User: The target is a putative adenylate kinase from a Euryarchaeota archaeon.

Target sequence: MFSRYCVLAYILLPFRMFMQPLRIAVTGTPGSGKTSFCNYGNINSIKVLDLAKSYDGVVEESLNSELSLIDVDLLNEILTEEWRKPPESNLFIDGHLSHNLPVDSVILLRCRPDVLESRLQSRNWSEEKIVENVECELLSTIAGELDEKSSTVEIDTTDKKTSEIWEEVNEWLNGERKTQMLQIDWIAELHS

Starting binder: NQIKENIKNRIKRDEKHLEYLIKKLKEIKGKSGELSPSDIRIIKAIETLIKNIEKLIEKLKKRQ

Predicted complex (target, then binder):
């Protein structure tokens, strides 16, 4: 009995590798599901706006936090020093500017433009702001801002529960999914 | 130095995004048949973004 348990534990050691905790940007167009993901279960997260407030990096605060103006270059400079040591546990950085911070890896959430438009309509945004962000998603603007050398996963949230998105993230964090960029091409879906 | 390397990487990233947008613009404009009102709106949005990225690349190259 004990020898069988020891063999099982020995076999499971590769799957329980000690991994250094990471700071992980959760980015994507407003409405792509960042906050729902970052609030799932016991995920350790912080919003970019709250980081900016802590370091006087807010240029102009808005009632809608995703419309606040943040000096991301200043915040990057400060956090490059503050974040020299790894976190105590994985820390998810919630915000559409989070990929501009000195993070270890990036989760890019995507959402089909028609579904994104519906999600944003419920937020009491002006039609102009809704159209601007739907076009941002359609044109893959945030994906174009990512460094190819970054450890990145791109996840379509359109028809997925938050638990399913988290499962995909876990597969990627465990090395079961390859780092990939620009997998989703909404323009091609419209004109193919 | 590190500042110059960061600028070089930003230019490379933006040039790749520009290449993608130019390719998509050609695909939409080159399809046979009439362009829908949706196609025209997308073309305008792509052209605006291309112009903005080109300006950013130009500014970054002057800092190299």
């Amino acid at each position: 009995m004990f020898s069988r348990y020891c063999v099982l534990a020995y076999i499971l050691l590769p799957f329980r590798m000690f991994m250094q905790p990471l700071r992980i940007a959760v980015t994507g167009t407003p409405g792509s599901g960042k906050t729902s993901f970052c609030n799932y279960g016991n995920i350790n997260s912080i919003k970019v706006l709250d980081l900016a407030k802590s370091y006087d990096g807010v240029v102009e605060e808005s009632l809608n936090s995703e419309l606040s103006l943040i000096d991301v270059d200043l915040l990057n400079e400060i956090l490059t020093e503050e974040w020299r040591k790894p976190p105590e546990s994985n820390l998810f950085i919630d915000g559409h500017l989070s990929h501009n911070l000195p993070v270890d890896s990036v989760i890019l959430l995507r959402c089909r433009p028609d579904v994104l438009e519906s999600r944003l309509q419920s937020r009491n945004w002006s039609e102009e702001k809704i159209v601007e962000n739907v076009e941002c998603e359609l044109l893959s603007t945030i994906a174009g801002e990512l460094d190819e050398k970054s450890s990145t996963v791109e996840i379509d949230t359109t028809d997925k529960k938050t638990s399913e998105i988290w499962e995909e993230v876990n597969e990627w964090l465990n090395g079961e999914r390859k780092t990939q960029m620009l997998q989703i091409d909404w323009i091609a879906e419209l004109h193919s | 130095n590190q500042i110059k390397e960061n600028i070089k990487n930003r230019i490379k990233r933006d040039e790749k995004h520009l290449e993608y947008l130019i390719k998509k613009l050609k695909e939409i404009k080159g399809k046979s048949g009439e362009l829908s009102p949706s196609d025209i709106r997308i073309i305008k949005a792509i052209e605006t973004l291309i112009k903005n990225i080109e300006k950013l690349i130009e500014k970054l190259k002057k800092r190299q």

Advisor: All structures and outcomes here come from computational predictions of the interface, not from measurements.

User: The first round edits the binder with K31R in the loop and R41M in helix 2. What happens?

Advisor: Computed binding goes down, so neither edit is kept. Lys31 only grazes target His191, and Arg41 target Glu135. The variant cannot be placed reliably, and such faint contacts don't explain why.

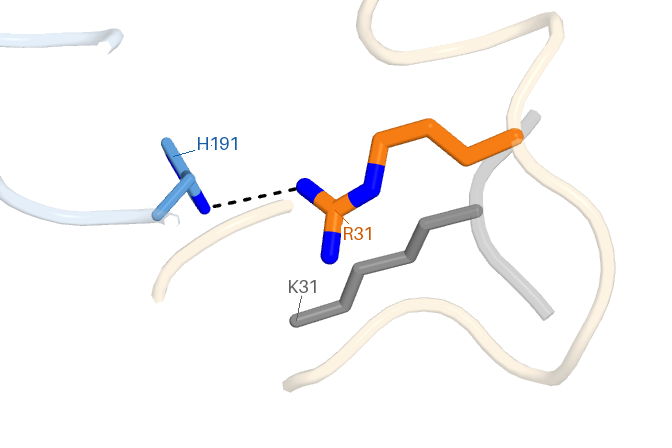
K31R beside target His191, with the old side chain gray, the new one orange and target residues blue. In every panel, a dashed line is a polar contact in that particular model; the text counts only contacts that most of the models share.

User: What about R10K in helix 1 with L49F in helix 2?

Advisor: The pair is predicted to boost binding greatly and becomes the best design so far. Leu49 touches target Leu139, while the larger Phe49 also reaches Thr141. Binder His17 gains a hydrogen bond to the target's Leu139 backbone, and binder Leu21 takes over from Ile46 against that residue. Neither side chain at position 10 makes steady contact, so the ring is the likelier cause, though it isn't tested alone.

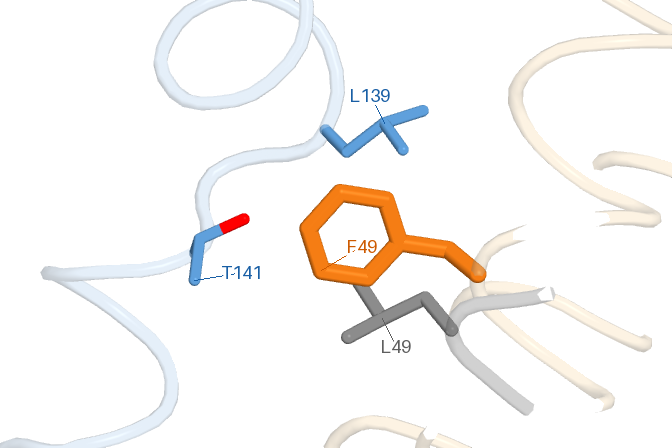
L49F with target Leu139 and Thr141.

User: And S38T with I46Q, both in helix 2?

Advisor: This is a far poorer predicted binder, with no dependable pose. Ser38 merely brushes target Leu190, but Ile46 rests against target Ile187, a hydrophobic contact that polar glutamine may suit badly.

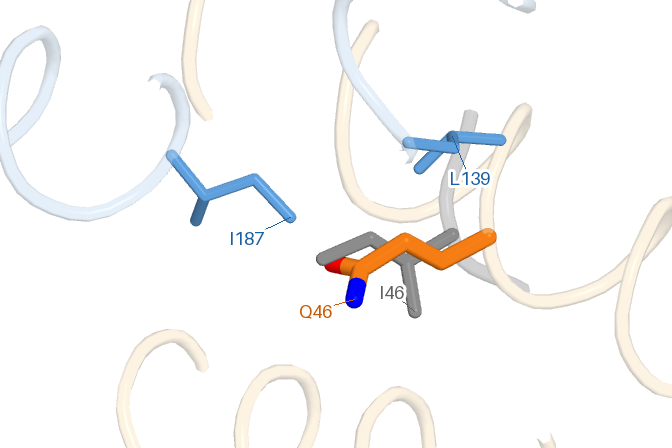
I46Q with target Leu139 and Ile187.

User: How do K31Q and D39P fare?

Advisor: They come out far behind in the prediction. Lys31 lies against target His191 and Asp39 hydrogen-bonds to it, whereas the variant's placement is uncertain. Proline lacks that bonding side chain and may also distort helix 2.

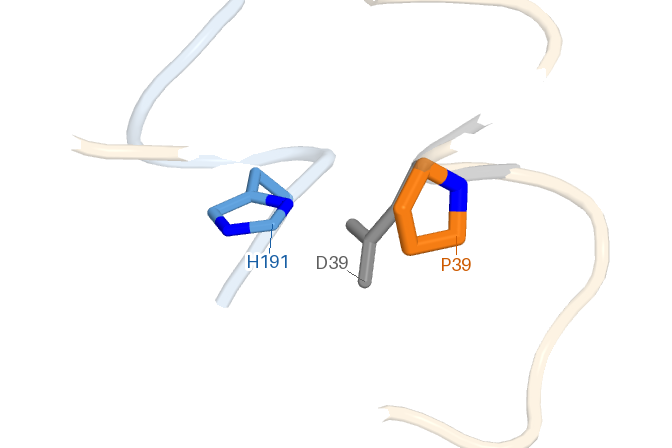
D39P with target His191.

User: What do K12R and K16R do in helix 1?

Advisor: Computed binding goes up, making this the best design so far. Lys12 has no stable partner, but Arg12 forms a salt bridge with target Glu148. Arg16 keeps the bridge Lys16 makes to that glutamate and adds hydrogen bonds to the target backbone at Gly144 and Leu146. Arginine's broad guanidinium group can donate several bonds at once, which plausibly suits this acidic stretch.

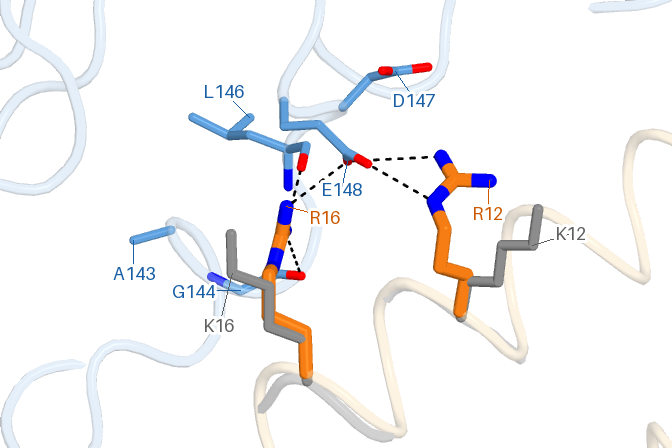
K12R and K16R with target Gly144, Leu146 and Glu148.

User: Next is I28V in helix 1, with F49L.

Advisor: These edits are predicted to diminish binding. Ile28 sits against target His191, while the shorter Val28 only skims it and Ile187. Leu49 keeps target Leu139 but loses Thr141, and binder Leu21 loses Leu139. Thinner packing may be the cost.

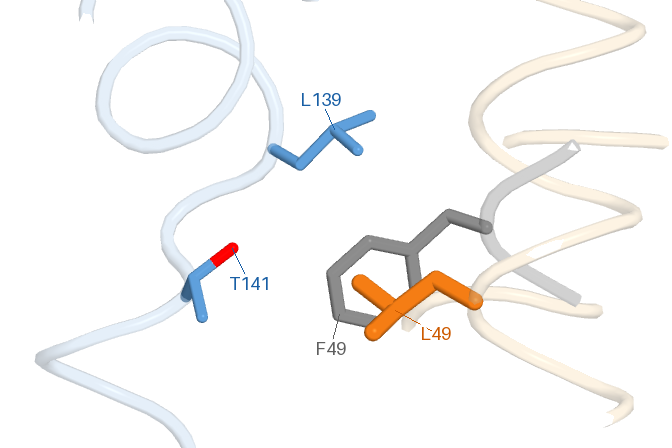
F49L with target Leu139 and Thr141.

User: What if F49L comes with I28S?

Advisor: Predicted binding falls far below the best design so far, and no convincing pose emerges. Only serine in place of valine separates this from the previous variant, suggesting that position 28, near target Ile187 and His191, needs some hydrophobic bulk.

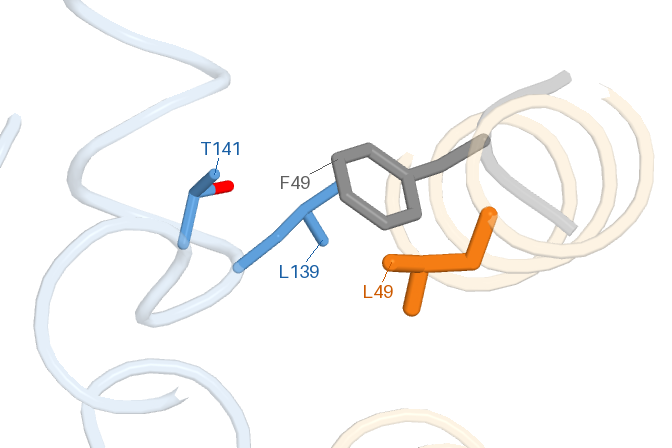
F49L, laid onto the earlier design's pose, with target Leu139 and Thr141.

User: And I28V with F49E?

Advisor: This pair comes out ahead in the prediction and is now the best design so far. Val28 just grazes target Ile187, and Glu49 touches target Leu139 without Thr141. Binder His17 gains contact with target Ser140, and binder Lys24 with Asp185. Since I28V loses alongside Leu49, glutamate appears to make the difference, although its contacts don't show why.

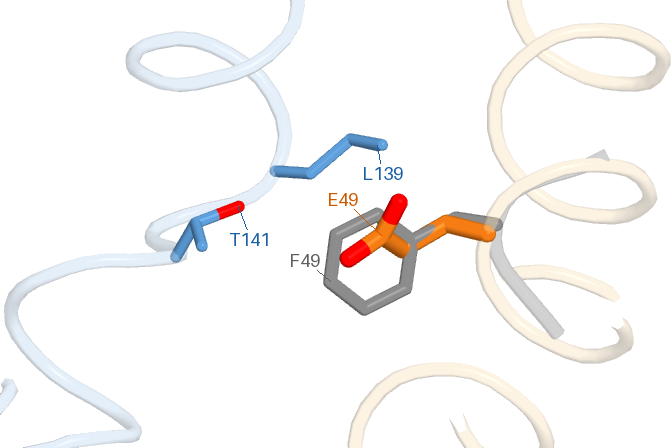
F49E with target Leu139 and Thr141.

User: From there, what about R16I and V28F?

Advisor: They are predicted to be very damaging. Phe28 makes fuller contact than valine, meeting target Ile187 and His191. Ile16, however, hardly reaches target Glu148 and makes neither arginine's salt bridge nor its backbone bonds, a loss that probably outweighs the added packing.

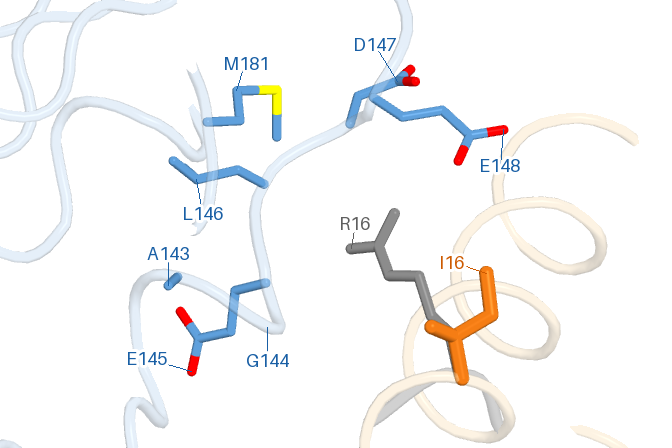
R16I with target Gly144, Leu146 and Glu148.

User: How about L21I in helix 1 with I46E?

Advisor: Computed binding drops sharply, leaving no trustworthy pose. Leu21 normally meets target Leu139, and Ile46 target Ile187. Changing the branching of one or putting a charge on the other could spoil these hydrophobic contacts.

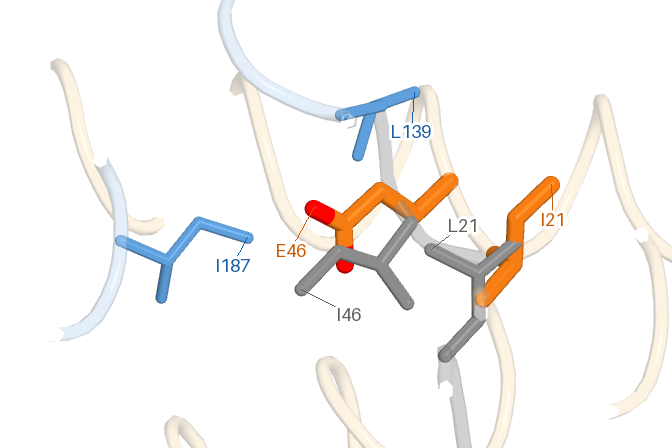
L21I and I46E with target Leu139 and Ile187.

User: What follows from R16S and Y20I in helix 1?

Advisor: The result is a much poorer predicted binder. Neither new residue holds a steady contact, so Arg16's network and Tyr20's hydrogen bond to target Asp185 both vanish. Binder Arg12 and His17 also lose their bonds to the target, suggesting that the helix loosens.

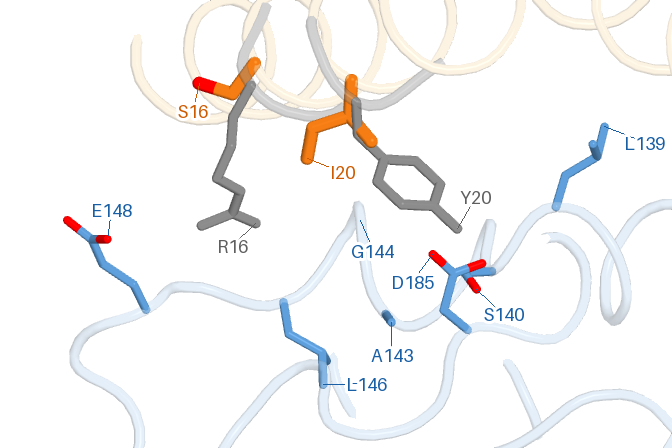
R16S and Y20I with target Gly144, Leu146, Glu148 and Asp185.

User: And R13H with R16F, on the same helix?

Advisor: They are predicted to diminish binding greatly. Arg13 hydrogen-bonds to the target's Glu145 backbone and touches Leu146, whereas His13 only lies against Asp147. Phe16 finds target Leu182, but both salt bridges to Glu148 disappear. Rings seem poor substitutes for long, charged donors here.

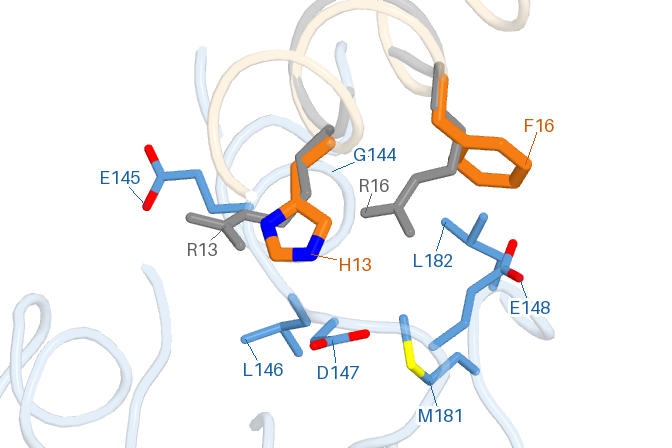
R13H and R16F with target Glu145, Asp147, Glu148 and Leu182.

User: What about K10Y with R16Y?

Advisor: That variant lands far behind in the prediction. In the best design so far, Lys10 forms a salt bridge with target Asp73, which Tyr10 reduces to a hydrogen bond. Tyr16 only brushes target Glu148 and Leu182, and binder Arg12 loses its bridge. A hydroxyl apparently cannot stand in for positive charge.

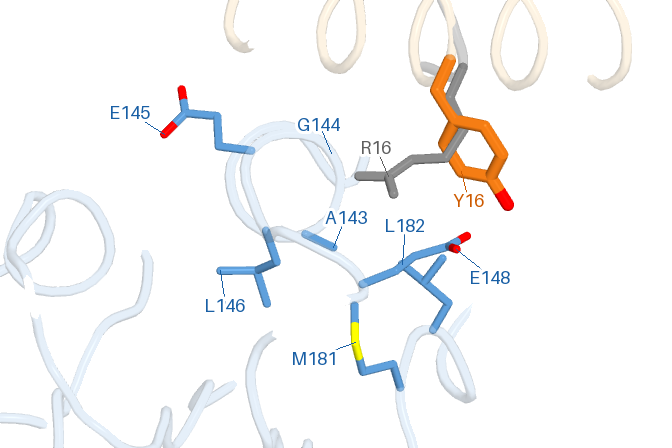
R16Y with target Gly144, Glu148 and Leu182.

User: How do Y20F and S38E compare?

Advisor: They are predicted to be tolerated, with no clear gain, so they aren't kept. Phe20 loses the hydrogen bond to target Asp185 but lies against it and Ser140. Glu38 gives up serine's bond to target His191. Both bonds look dispensable.

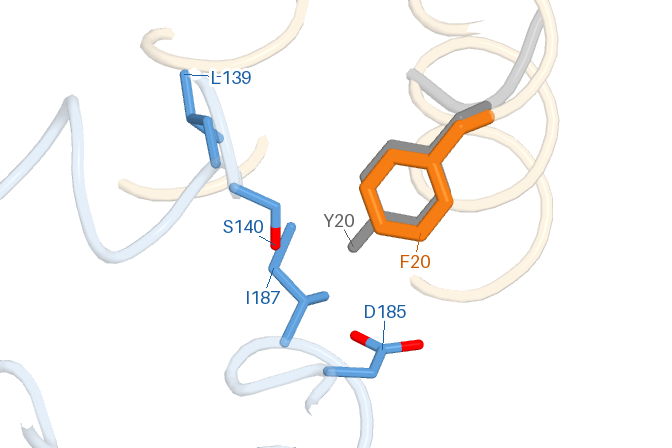
Y20F with target Ser140 and Asp185.

User: And S38Y with D39Q?

Advisor: Computed binding is about unchanged, and the best design so far stays. Both original hydrogen bonds to target His191 go, with Gln39 only grazing it. Tyr38 meets target Leu190, and binder Lys31 bonds to the His191 backbone, perhaps compensating.

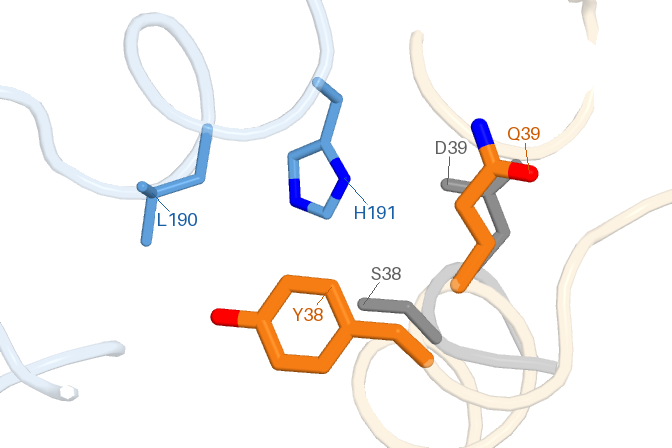
S38Y and D39Q with target Leu190 and His191.

User: What do R16A and H17F do in helix 1?

Advisor: The pair is predicted to be damaging. Ala16 has no lasting target contact. Phe17 lies against target Ser140, Thr141 and Gly144, but cannot make histidine's hydrogen bond to the Leu139 backbone. Either polar loss could contribute.

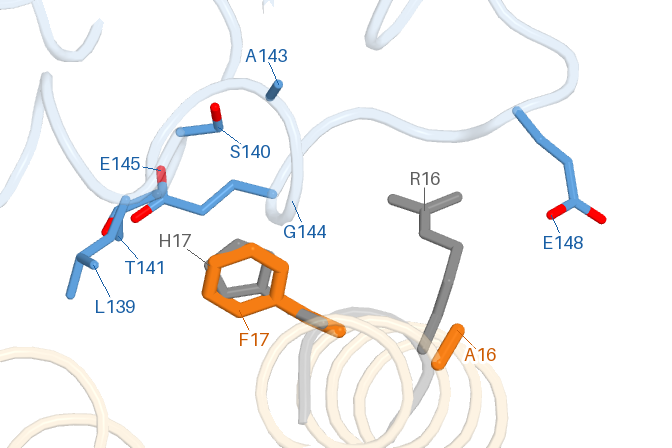
R16A and H17F with target Leu139, Ser140, Gly144 and Glu148.

User: And R16V with K31M?

Advisor: Computed binding goes down. Met31 contacts target His191 more fully than lysine does, but short, nonpolar Val16 loses all of arginine's contacts, probably the greater effect.

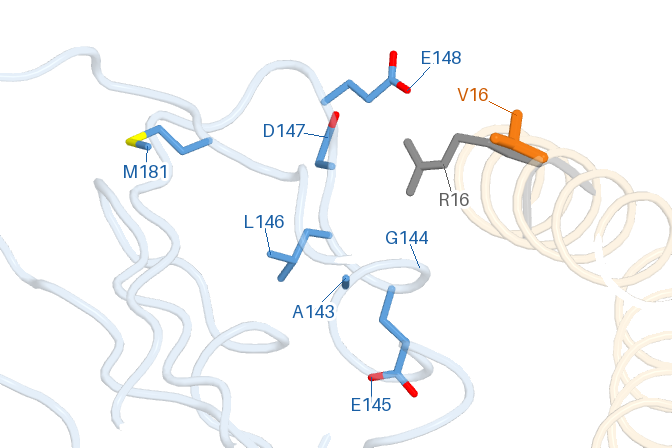
R16V with target Gly144, Leu146 and Glu148.

User: Which design is best overall?

Advisor: The one from the I28V and F49E round, a far better predicted binder than the start, with a confidently modelled interface. Its net edits are R10K, K12R, K16R, I28V and L49E.

Final sequence: NQIKENIKNKIRRDERHLEYLIKKLKEVKGKSGELSPSDIRIIKAIETEIKNIEKLIEKLKKRQ

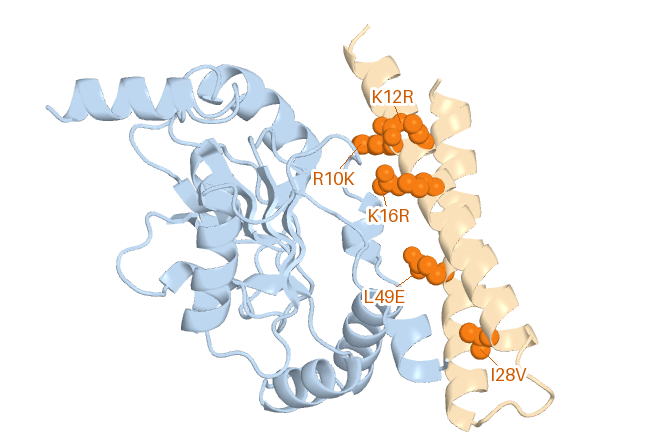
The final complex, with the target pale blue, the binder pale orange and side chains that differ from the start as orange spheres.

User: What does this target want from a binder?

Advisor: The predictions favor long, positive side chains along helix 1. Binder Arg12 and Arg16 pair with target Glu148, Arg13 and Arg16 bond to the target backbone from Gly144 to Leu146, and Lys10 and Lys24 meet target Asp73 and Asp185. Every variant replacing Arg16 fares worse, though each carries a second edit.

They also favor a hydrogen-bond donor like His17 facing the target's Leu139 backbone, and hydrophobic Leu21 and Ile46 against target Leu139 and Ile187. Binder position 20 seems to need a ring more than a hydroxyl, and position 49 does better with glutamate or phenylalanine than leucine. Positions 38 and 39, near target His191, allow some variety.

The changes to avoid are short or uncharged residues at binder position 16, serine at 28 and, less certainly, polar residues at 46 and proline at 39.